The target is a putative nucleic acid-binding protein from Verrucomicrobiota.

Target sequence: MINGLLVDSSFYIDRLRQGRDPLHDLAALSEDWEILTCGVIMVEVCRGFREAKARDRFHEAFSTMIILPTTPKLWQKVMELAWHMDRQGKPMQVTDLTIAASALAVNACLLTKDSDFSRVPGLQILTDLPQ

Starting nanobody, numbered sequentially along the chain: QVQLVESGGGSVQAGGSLRLSCAASGYDFEYGLIAWFRQAPGKGDERVAVIQTFFGATNYADSVKGRFTISQDNAKNTVYLQMNSLKPEDTALYYCASAETVINGKADYNWGQGTQVTVSS

Here is the predicted structure of the unmutated complex.
């Protein structure tokens, strides 16, 4: 069974800040995992590079992944999730809610270094690479 | 407090069908997941199907993919497992479980007691 793994911006950024290459680390992942991304993650990662060459390398890598679309239906789910989280006293940024809803909509695991995602009901979370 | 009650188990010939029900009480059916697990004699637990109840998203173990379907009826607070094309290897105690979140394969599951499914040759 191939498992979907949506890789949050925080994983990429954390690896880069350690002087590690997150693309190399993800390439070593077993064939049982499918690496996913979405527009919010692509923007958040790529906007952080000072050099266009590094930005373009990551944009090219993201283009080889399955890119989860942010459809009008997903936006409705994001709105409903945001309202729910607010009522629970656990507000989250819209970008994080969009990432969480994307993973939930396809029953994927979210790989993230941001502990705020543990507040999201039903979300399957990994805090480091599986194996 | 969450309580899960399974029903619909029984004996069936290979190739047959059964439909299991998981009635949940005290569970927030809007946000979370419900999974069906099975335990065959002498084997560990296998998660055979999961549904994220607000999104309706589902996933299946390879051993049952295409034969089993998980679904929900929110008006009845019930999750179903439709099992078609049953094989003797599907013989197991089937039980449902609910969780709010799963981190690194760890969840604080609320477990049902289970219902026996026996598939004869």
């Amino acid at each position: 069974m191939i498992n979907g793994l949506l890789v949050d911006s925080s994983f990429y950024i954390d690896r880069l800040r350690q002087g590690r290459d997150p693309l190399h680390d993800l390439a070593a992942l077993s064939e049982d995992w499918e690496i996913l991304t979405c527009g919010v993650i692509m923007v958040e990662v790529c906007r952080g590079f000072r050099e266009a060459k590094a930005r373009d390398r990551f944009h090219e890598a993201f283009s080889t992944m399955i890119i989860l679309p942010t459809t009008p239906k997903l936006w409705q789910k994001v709105m409903e999730l945001a309202w729910h989280m607010d009522r629970q006293g656990k507000p989250m940024q819209v970008t994080d809610l969009t990432i969480a809803a994307s993973a939930l909509a396809v029953n994927a695991c979210l790989l993230t270094k941001d502990s705020d995602f543990s507040r999201v009901p039903g979300l399957q979370i990994l805090t480091d690479l599986p194996q | 407090q969450v309580q899960l009650v399974e029903s619909g188990g029984g004996s069936v010939q290979a190739g047959g069908s059964l439909r299991l029900s998981c009635a949940a009480s005290g569970y927030d059916f809007e946000y979370g997941l419900i999974a069906w697990f099975r335990q065959a004699p002498g084997k560990g637990d296998e998660r055979v199907a999961v549904i994220q109840t607000f999104f309706g998203a589902t996933n299946y173990a390879d051993s049952v993919k295409g034969r089993f379907t998980i679904s929900q009826d929110n008006a009845k607070n019930t999750v179903y497992l439709q099992m078609n094309s049953l094989k003797p290897e599907d013989t197991a105690l089937y039980y449902c479980a609910s969780a709010e979140t799963v981190i690194n394969g760890k969840a604080d599951y609320n477990w049902g007691q289970g219902t026996q499914v026996t598939v004869s040759s």

All structures here are computed rather than measured, so every effect on binding is a prediction.

## Variant 1: Y31F

Y31F, in the binder's CDR1, is expected to enhance affinity over the starting design. Phe31 lies against target Leu81, His84 and Pro121, just as the tyrosine does. The discarded hydroxyl has no hydrogen-bond partner on the target, so a plain aromatic ring may better suit this largely nonpolar patch. Elsewhere, binder Phe54 reaches target Leu81 and binder Phe55 reaches target Leu74. The gain comes despite binder Gln52 losing its hydrogen bonds to the target and binder Glu30 approaching the like-charged target Glu80. This variant becomes the incumbent.

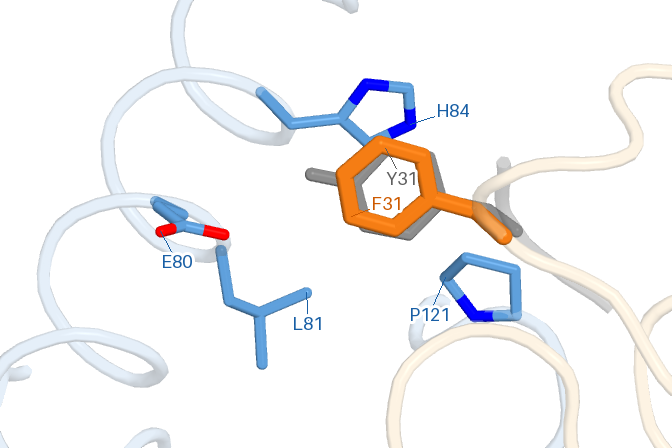
Y31F beside target Glu80, Leu81, His84 and Pro121, with the old side chain gray, the new one orange and target residues blue. Throughout, dashed lines are the polar contacts of just the one model drawn; only those that persist from model to model count as bonds in the text.

## Variant 2: F54L

With F54L in CDR2, predicted affinity rises sharply. Leu54 keeps the backbone hydrogen bond to target Lys77 and still rests against Lys77 and Leu81, but gives up contact with Glu80. Binder Phe31 now touches target Glu80, and binder Asp28 gains a hydrogen bond to target His84. The smaller hydrophobic side chain may let CDR1 settle more closely against this helix. F54L is carried forward.

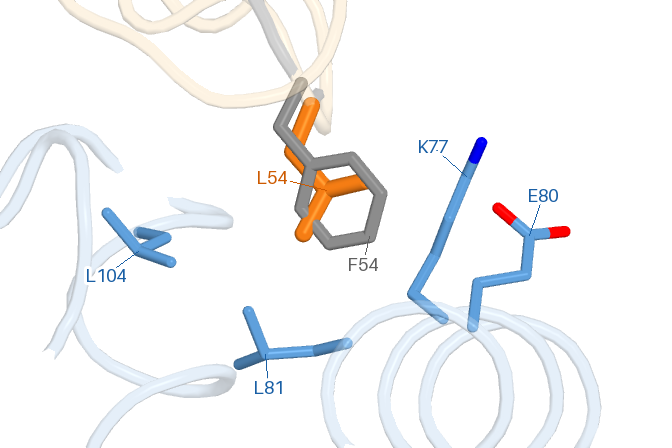
F54L with target Lys77, Glu80, Leu81 and Leu104.

## Variant 3: Q52N

Q52N makes the modelled interaction much weaker. In the incumbent, Gln52 of CDR2 lies against target Leu104. The variant binds in a different pose, with Asn52 touching target Ser63 and hydrogen bonding to its backbone. Asparagine retains the amide but is one methylene shorter, which suggests that reach matters at the original site. The incumbent stays.

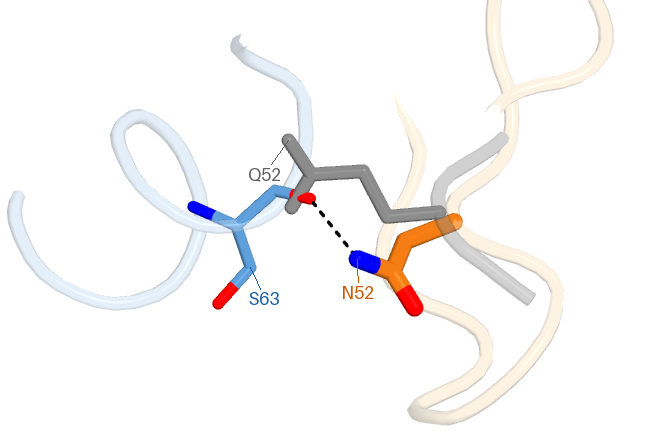
Q52N near target Ser63, with the old binder laid onto the new pose.

## Variant 4: E100L

Predicted affinity falls steeply with E100L, in CDR3. Binder Glu100 forms a backbone-to-backbone hydrogen bond with target Gly122, whereas the variant cannot be placed reliably on the target. Leucine could in principle make the same bond, so the contacts do not explain the loss. The change is dropped.

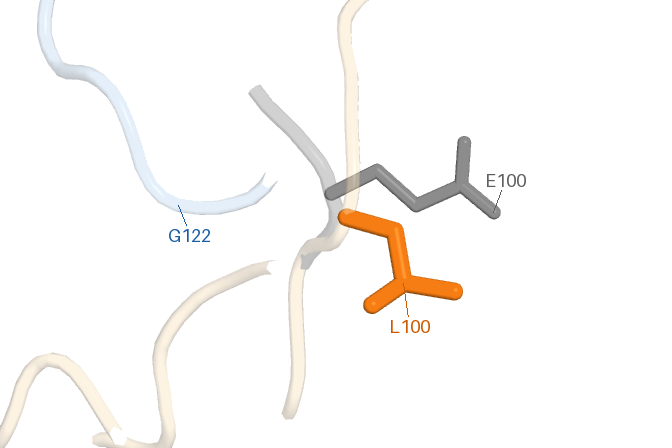
E100L near target Gly122, with the variant laid onto the earlier design's pose.

## Variant 5: F31L+T101I+V102L

F31L+T101I+V102L is expected to reduce affinity greatly. No dependable binding mode emerges. In the incumbent, Phe31 covers target Glu80, Leu81, His84 and Pro121. Binder Thr101 hydrogen bonds to the backbone of target Ser118 and Val120, and binder Val102 pairs its backbone with target Leu123 and Ile125. Losing the aromatic ring, removing the threonine hydroxyl or enlarging the valine could each contribute, but their effects cannot be separated. None is retained.

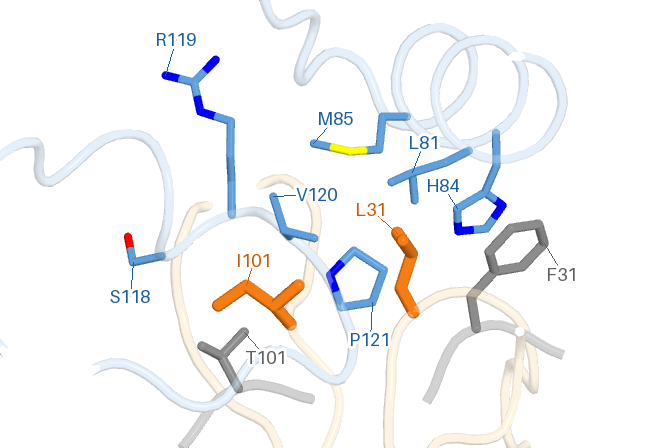
T101I and F31L with target Leu81, His84, Met85 and Ser118 through Pro121, the variant laid onto the earlier design's pose.

## Variant 6: E30K+E100L+T101N

The modelled interaction gets stronger with E30K+E100L+T101N. In CDR1, Lys30 turns a likely repulsion from target Glu80 into a salt bridge. In CDR3, Leu100 keeps the backbone bond to target Gly122 and adds nonpolar contact with Pro121. Binder Asn101 preserves the hydrogen bonds to the backbone of target Ser118 and Val120, while its close contacts shift from Ser118 and Ile125 to Gly122 and Leu123. Binder Gln52 also gains a bond to the target Leu104 backbone, although binder Asp28 and Arg47 lose theirs to target His84 and Gln124.

No single change can be credited. Since E100L alone lowers predicted affinity, its effect evidently depends on the accompanying changes. All three enter the incumbent.

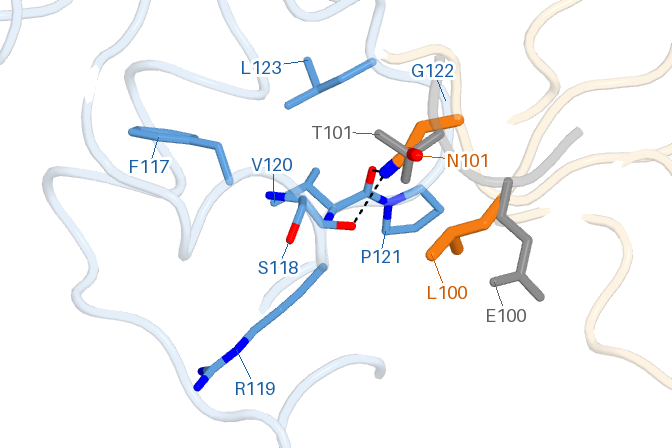
T101N and E100L beside target Phe117 through Leu123.

## Variant 7: G32P+L100E+N101S

For G32P+L100E+N101S, predicted affinity falls far below the incumbent's. The model finds no convincing placement for this binder. Gly32 of CDR1 only grazes target Pro121 and Gly122, but proline would restrict the backbone next to binder Phe31. Glu100 puts a charge where leucine meets target Pro121, and Ser101 may be too short to reproduce the asparagine's hydrogen bonds. The cause remains unresolved, and the incumbent is kept.

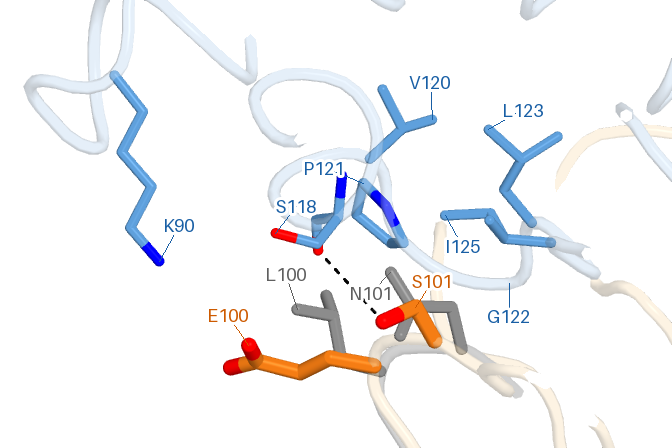
N101S and L100E with target Lys90, Ser118, Val120 through Leu123, and Ile125.

## Variant 8: Q52N

Applied to the current incumbent, Q52N again makes the modelled interaction far weaker. Binder Gln52 now both touches target Leu104 and hydrogen bonds to its backbone. As in variant 3, the pose changes and Asn52 ends up at target Ser63. The same result in two backgrounds supports a preference for the longer amide, and Gln52 stays.

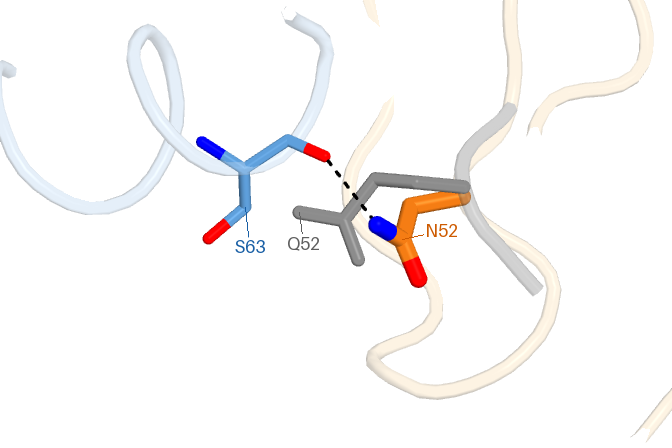
Q52N and target Ser63, with the old binder superimposed on the new pose.

## Variant 9: F31G+I103H+N104L

A large drop in predicted affinity follows F31G+I103H+N104L. The bound arrangement is too uncertain to interpret. Glycine removes binder Phe31's ring from the target helix, and histidine makes position 103 more polar where the isoleucine meets target Ser118 and Ile125. Binder Asn104 pairs its backbone with target Ile125 and also hydrogen bonds to Thr127, for which a leucine side chain offers no polar group. Any of these losses could matter, and the set is discarded.

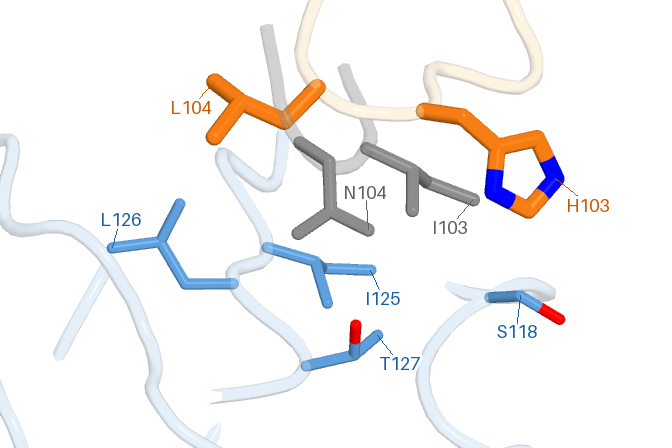
N104L and I103H with target Ser118, Ile125, Leu126 and Thr127, the variant laid onto the earlier design's pose.

## Variant 10: F31E

F31E is expected to reduce affinity substantially. The binder moves to another pose, in which Glu31 has no lasting contact with the target. At the original site, a carboxylate would sit against nonpolar target Leu81 and Pro121 and close to acidic Glu80. Both the burial of charge and repulsion are plausible penalties. The incumbent keeps Phe31.

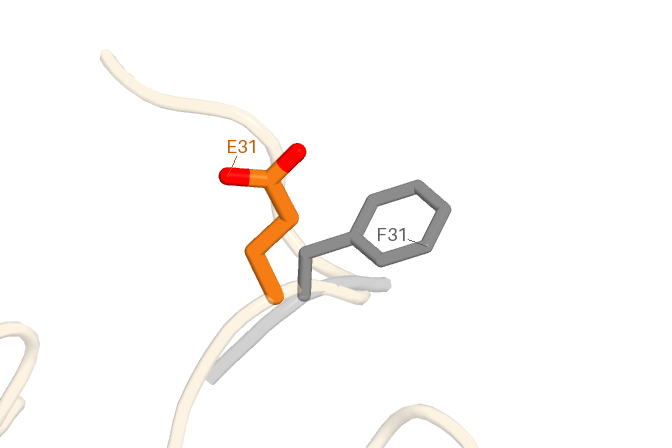
F31E, with the old binder laid onto the new pose and no target residue close enough to draw.

## Variant 11: K106R

K106R leaves predicted affinity essentially unchanged. Neither lysine nor arginine at this CDR3 position makes sustained contact with the target, and the positive charge is conserved. The change is not adopted.

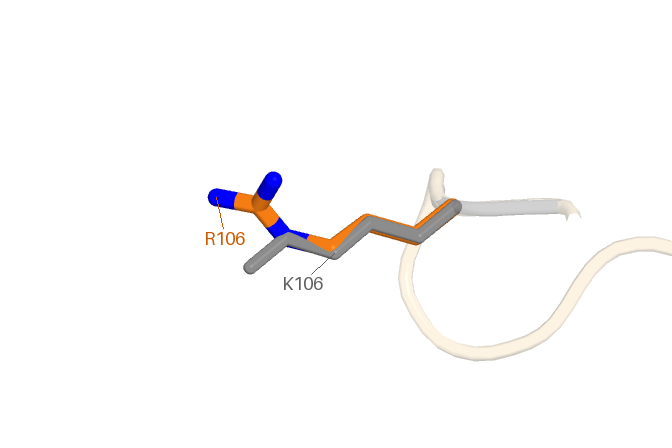
K106R, with no target residue near enough to be shown.

## Variant 12: D28Q+F55D+I103V

With D28Q+F55D+I103V, the modelled interaction gets much weaker. No trustworthy complex is obtained. The incumbent's Phe55, in CDR2, occupies a mostly hydrophobic surface formed by target Leu74, Lys77, Ala101, Leu104 and Ala105. A small, charged aspartate is chemically a poor match for it, even with Lys77 nearby. However, the variant also alters binder Asp28, which touches target His84, and shortens binder Ile103 beside target Ser118 and Ile125, so F55D is only a likely contributor. The incumbent stands.

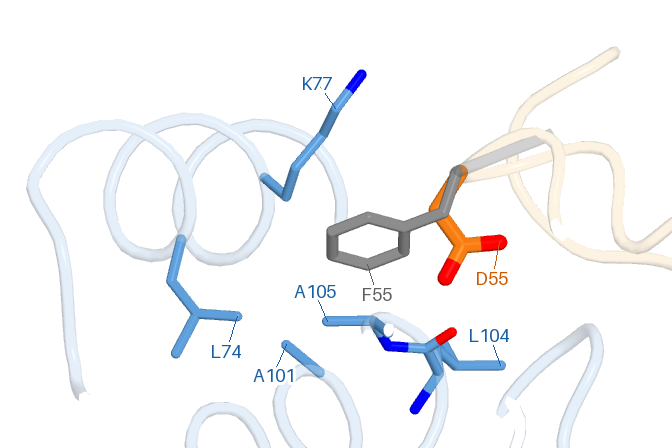
F55D among target Leu74, Lys77, Ala101, Leu104 and Ala105, with the variant laid onto the earlier design's pose.

## Variant 13: V102H

Predicted affinity falls with V102H. Binder His102 touches target Gln124 and keeps the backbone pairing with Ile125, but loses the pairing with Leu123. Binder Leu100 also leaves target Pro121, and binder Gln52 and Thr58 lose their hydrogen bonds to target Leu104 and Asn107. Valine is compact and favors an extended backbone, so the bulkier histidine may disturb the way CDR3 lines up along the target strand. Val102 is retained.

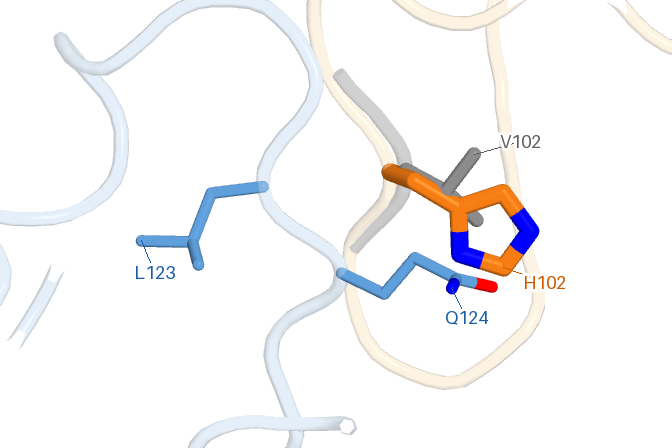
V102H beside target Leu123 and Gln124.

## Variant 14: L54F

L54F, which restores the starting residue, is expected to enhance affinity. In the incumbent, Leu54 contacts only target Lys77. Phe54 keeps that contact and its backbone hydrogen bond, and extends across Glu80 and Leu81, although binder Phe55 loses touch with target Leu74 and Ala101.

This reverses the preference seen in variant 2, where leucine still reaches target Leu81. The intervening changes at binder positions 30, 100 and 101 may have shifted the fit so that the larger ring is needed to cover the helix. This variant becomes the incumbent.

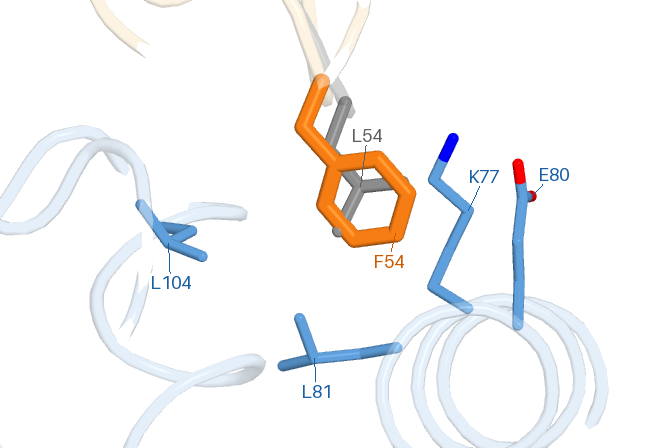
L54F with target Lys77, Glu80, Leu81 and Leu104.

## Variant 15: F31Y+L33R+L100R

Under F31Y+L33R+L100R, predicted affinity falls by a wide margin. Binder Tyr31 retains contact with target His84 and Pro121 but not Glu80 or Leu81. Binder Arg33, replacing a leucine that rests on target Gly122, hydrogen bonds to target Asn107, Gln124 and the Gly122 backbone. Binder Arg100 gains a bond to the target Arg119 backbone but brings its positive charge close to target Lys90. Binder Gln52 and Thr58 meanwhile lose their hydrogen bonds to the target.

The new polar contacts apparently do not offset the repulsion and lost interactions, though no one change is isolated. The incumbent is unchanged.

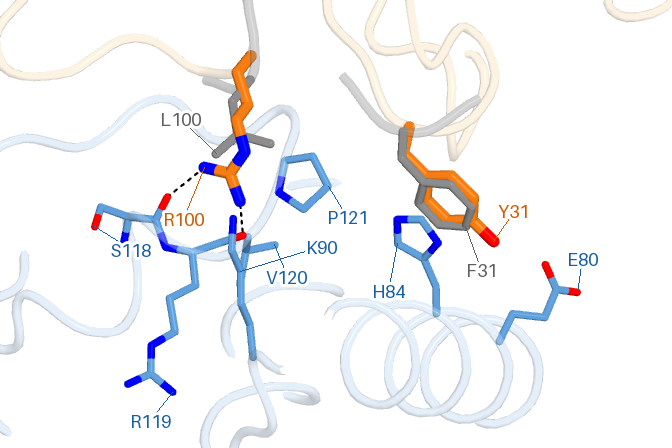
L100R and F31Y with target Glu80, His84, Lys90 and Ser118 through Pro121.

## Variant 16: F54Y

F54Y makes the modelled interaction far weaker. Binder Tyr54 hydrogen bonds to target Glu80 and to the backbone of Lys77 and Leu81, but no longer lies against Leu81. Both phenylalanine and leucine lack a polar tip, and the cost of desolvating the added hydroxyl may outweigh the bonds it gains. The incumbent keeps Phe54.

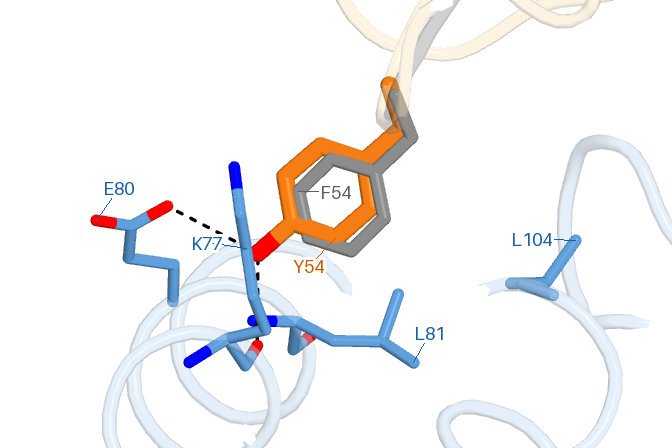
F54Y with target Lys77, Glu80, Leu81 and Leu104.

## Final design and target preferences

The best design overall is variant 14, which differs from the start by E30K+Y31F+E100L+T101N. Its predicted affinity is much higher than the starting design's, and its interface is modelled with confidence.

Final sequence: QVQLVESGGGSVQAGGSLRLSCAASGYDFKFGLIAWFRQAPGKGDERVAVIQTFFGATNYADSVKGRFTISQDNAKNTVYLQMNSLKPEDTALYYCASALNVINGKADYNWGQGTQVTVSS

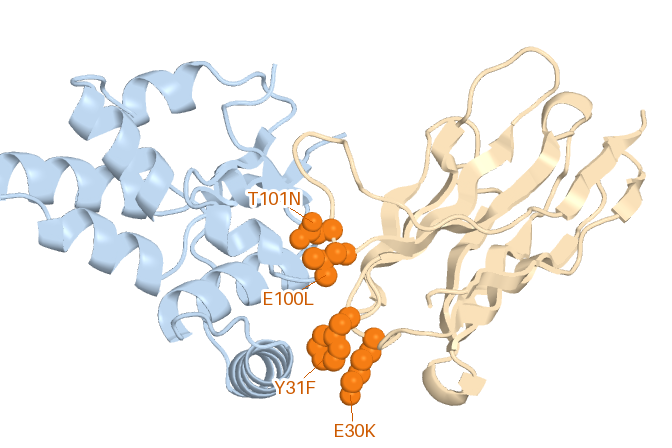
The final complex, with the target pale blue, the binder pale orange and side chains that differ from the start shown as orange spheres.

Along the target's helices, the predictions favor hydrophobic side chains. Binder position 31 does best with phenylalanine over target Leu81, His84 and Pro121. Position 54 takes leucine or phenylalanine depending on the surrounding sequence, and binder Phe55 covers target Lys77, Leu104 and Ala105. Binder Gln52 has the length to reach target Leu104, and binder Lys30 complements target Glu80, although Lys30 is tested only in combination.

Along the target's loop and strand from Ser118 to Thr127, the predictions favor a CDR3 that preserves backbone pairing through positions 100, 102 and 104. A compact valine suits 102, and nonpolar Ile103 meets target Ile125. The best design places polar side chains at binder 101 and 104 to meet the target backbone and Thr127. Binder Leu100 is supported only alongside Lys30 and Asn101.

The predictions disfavor a negative charge at binder position 31, a hydroxyl on the ring at 31 or 54, a shorter amide at 52 and histidine at 102. Combined changes also caution, less directly, against aspartate at 55 and a positive charge near target Lys90. New hydrogen bonds alone do not ensure higher predicted affinity, particularly when they come at the expense of nonpolar contact with target Leu81.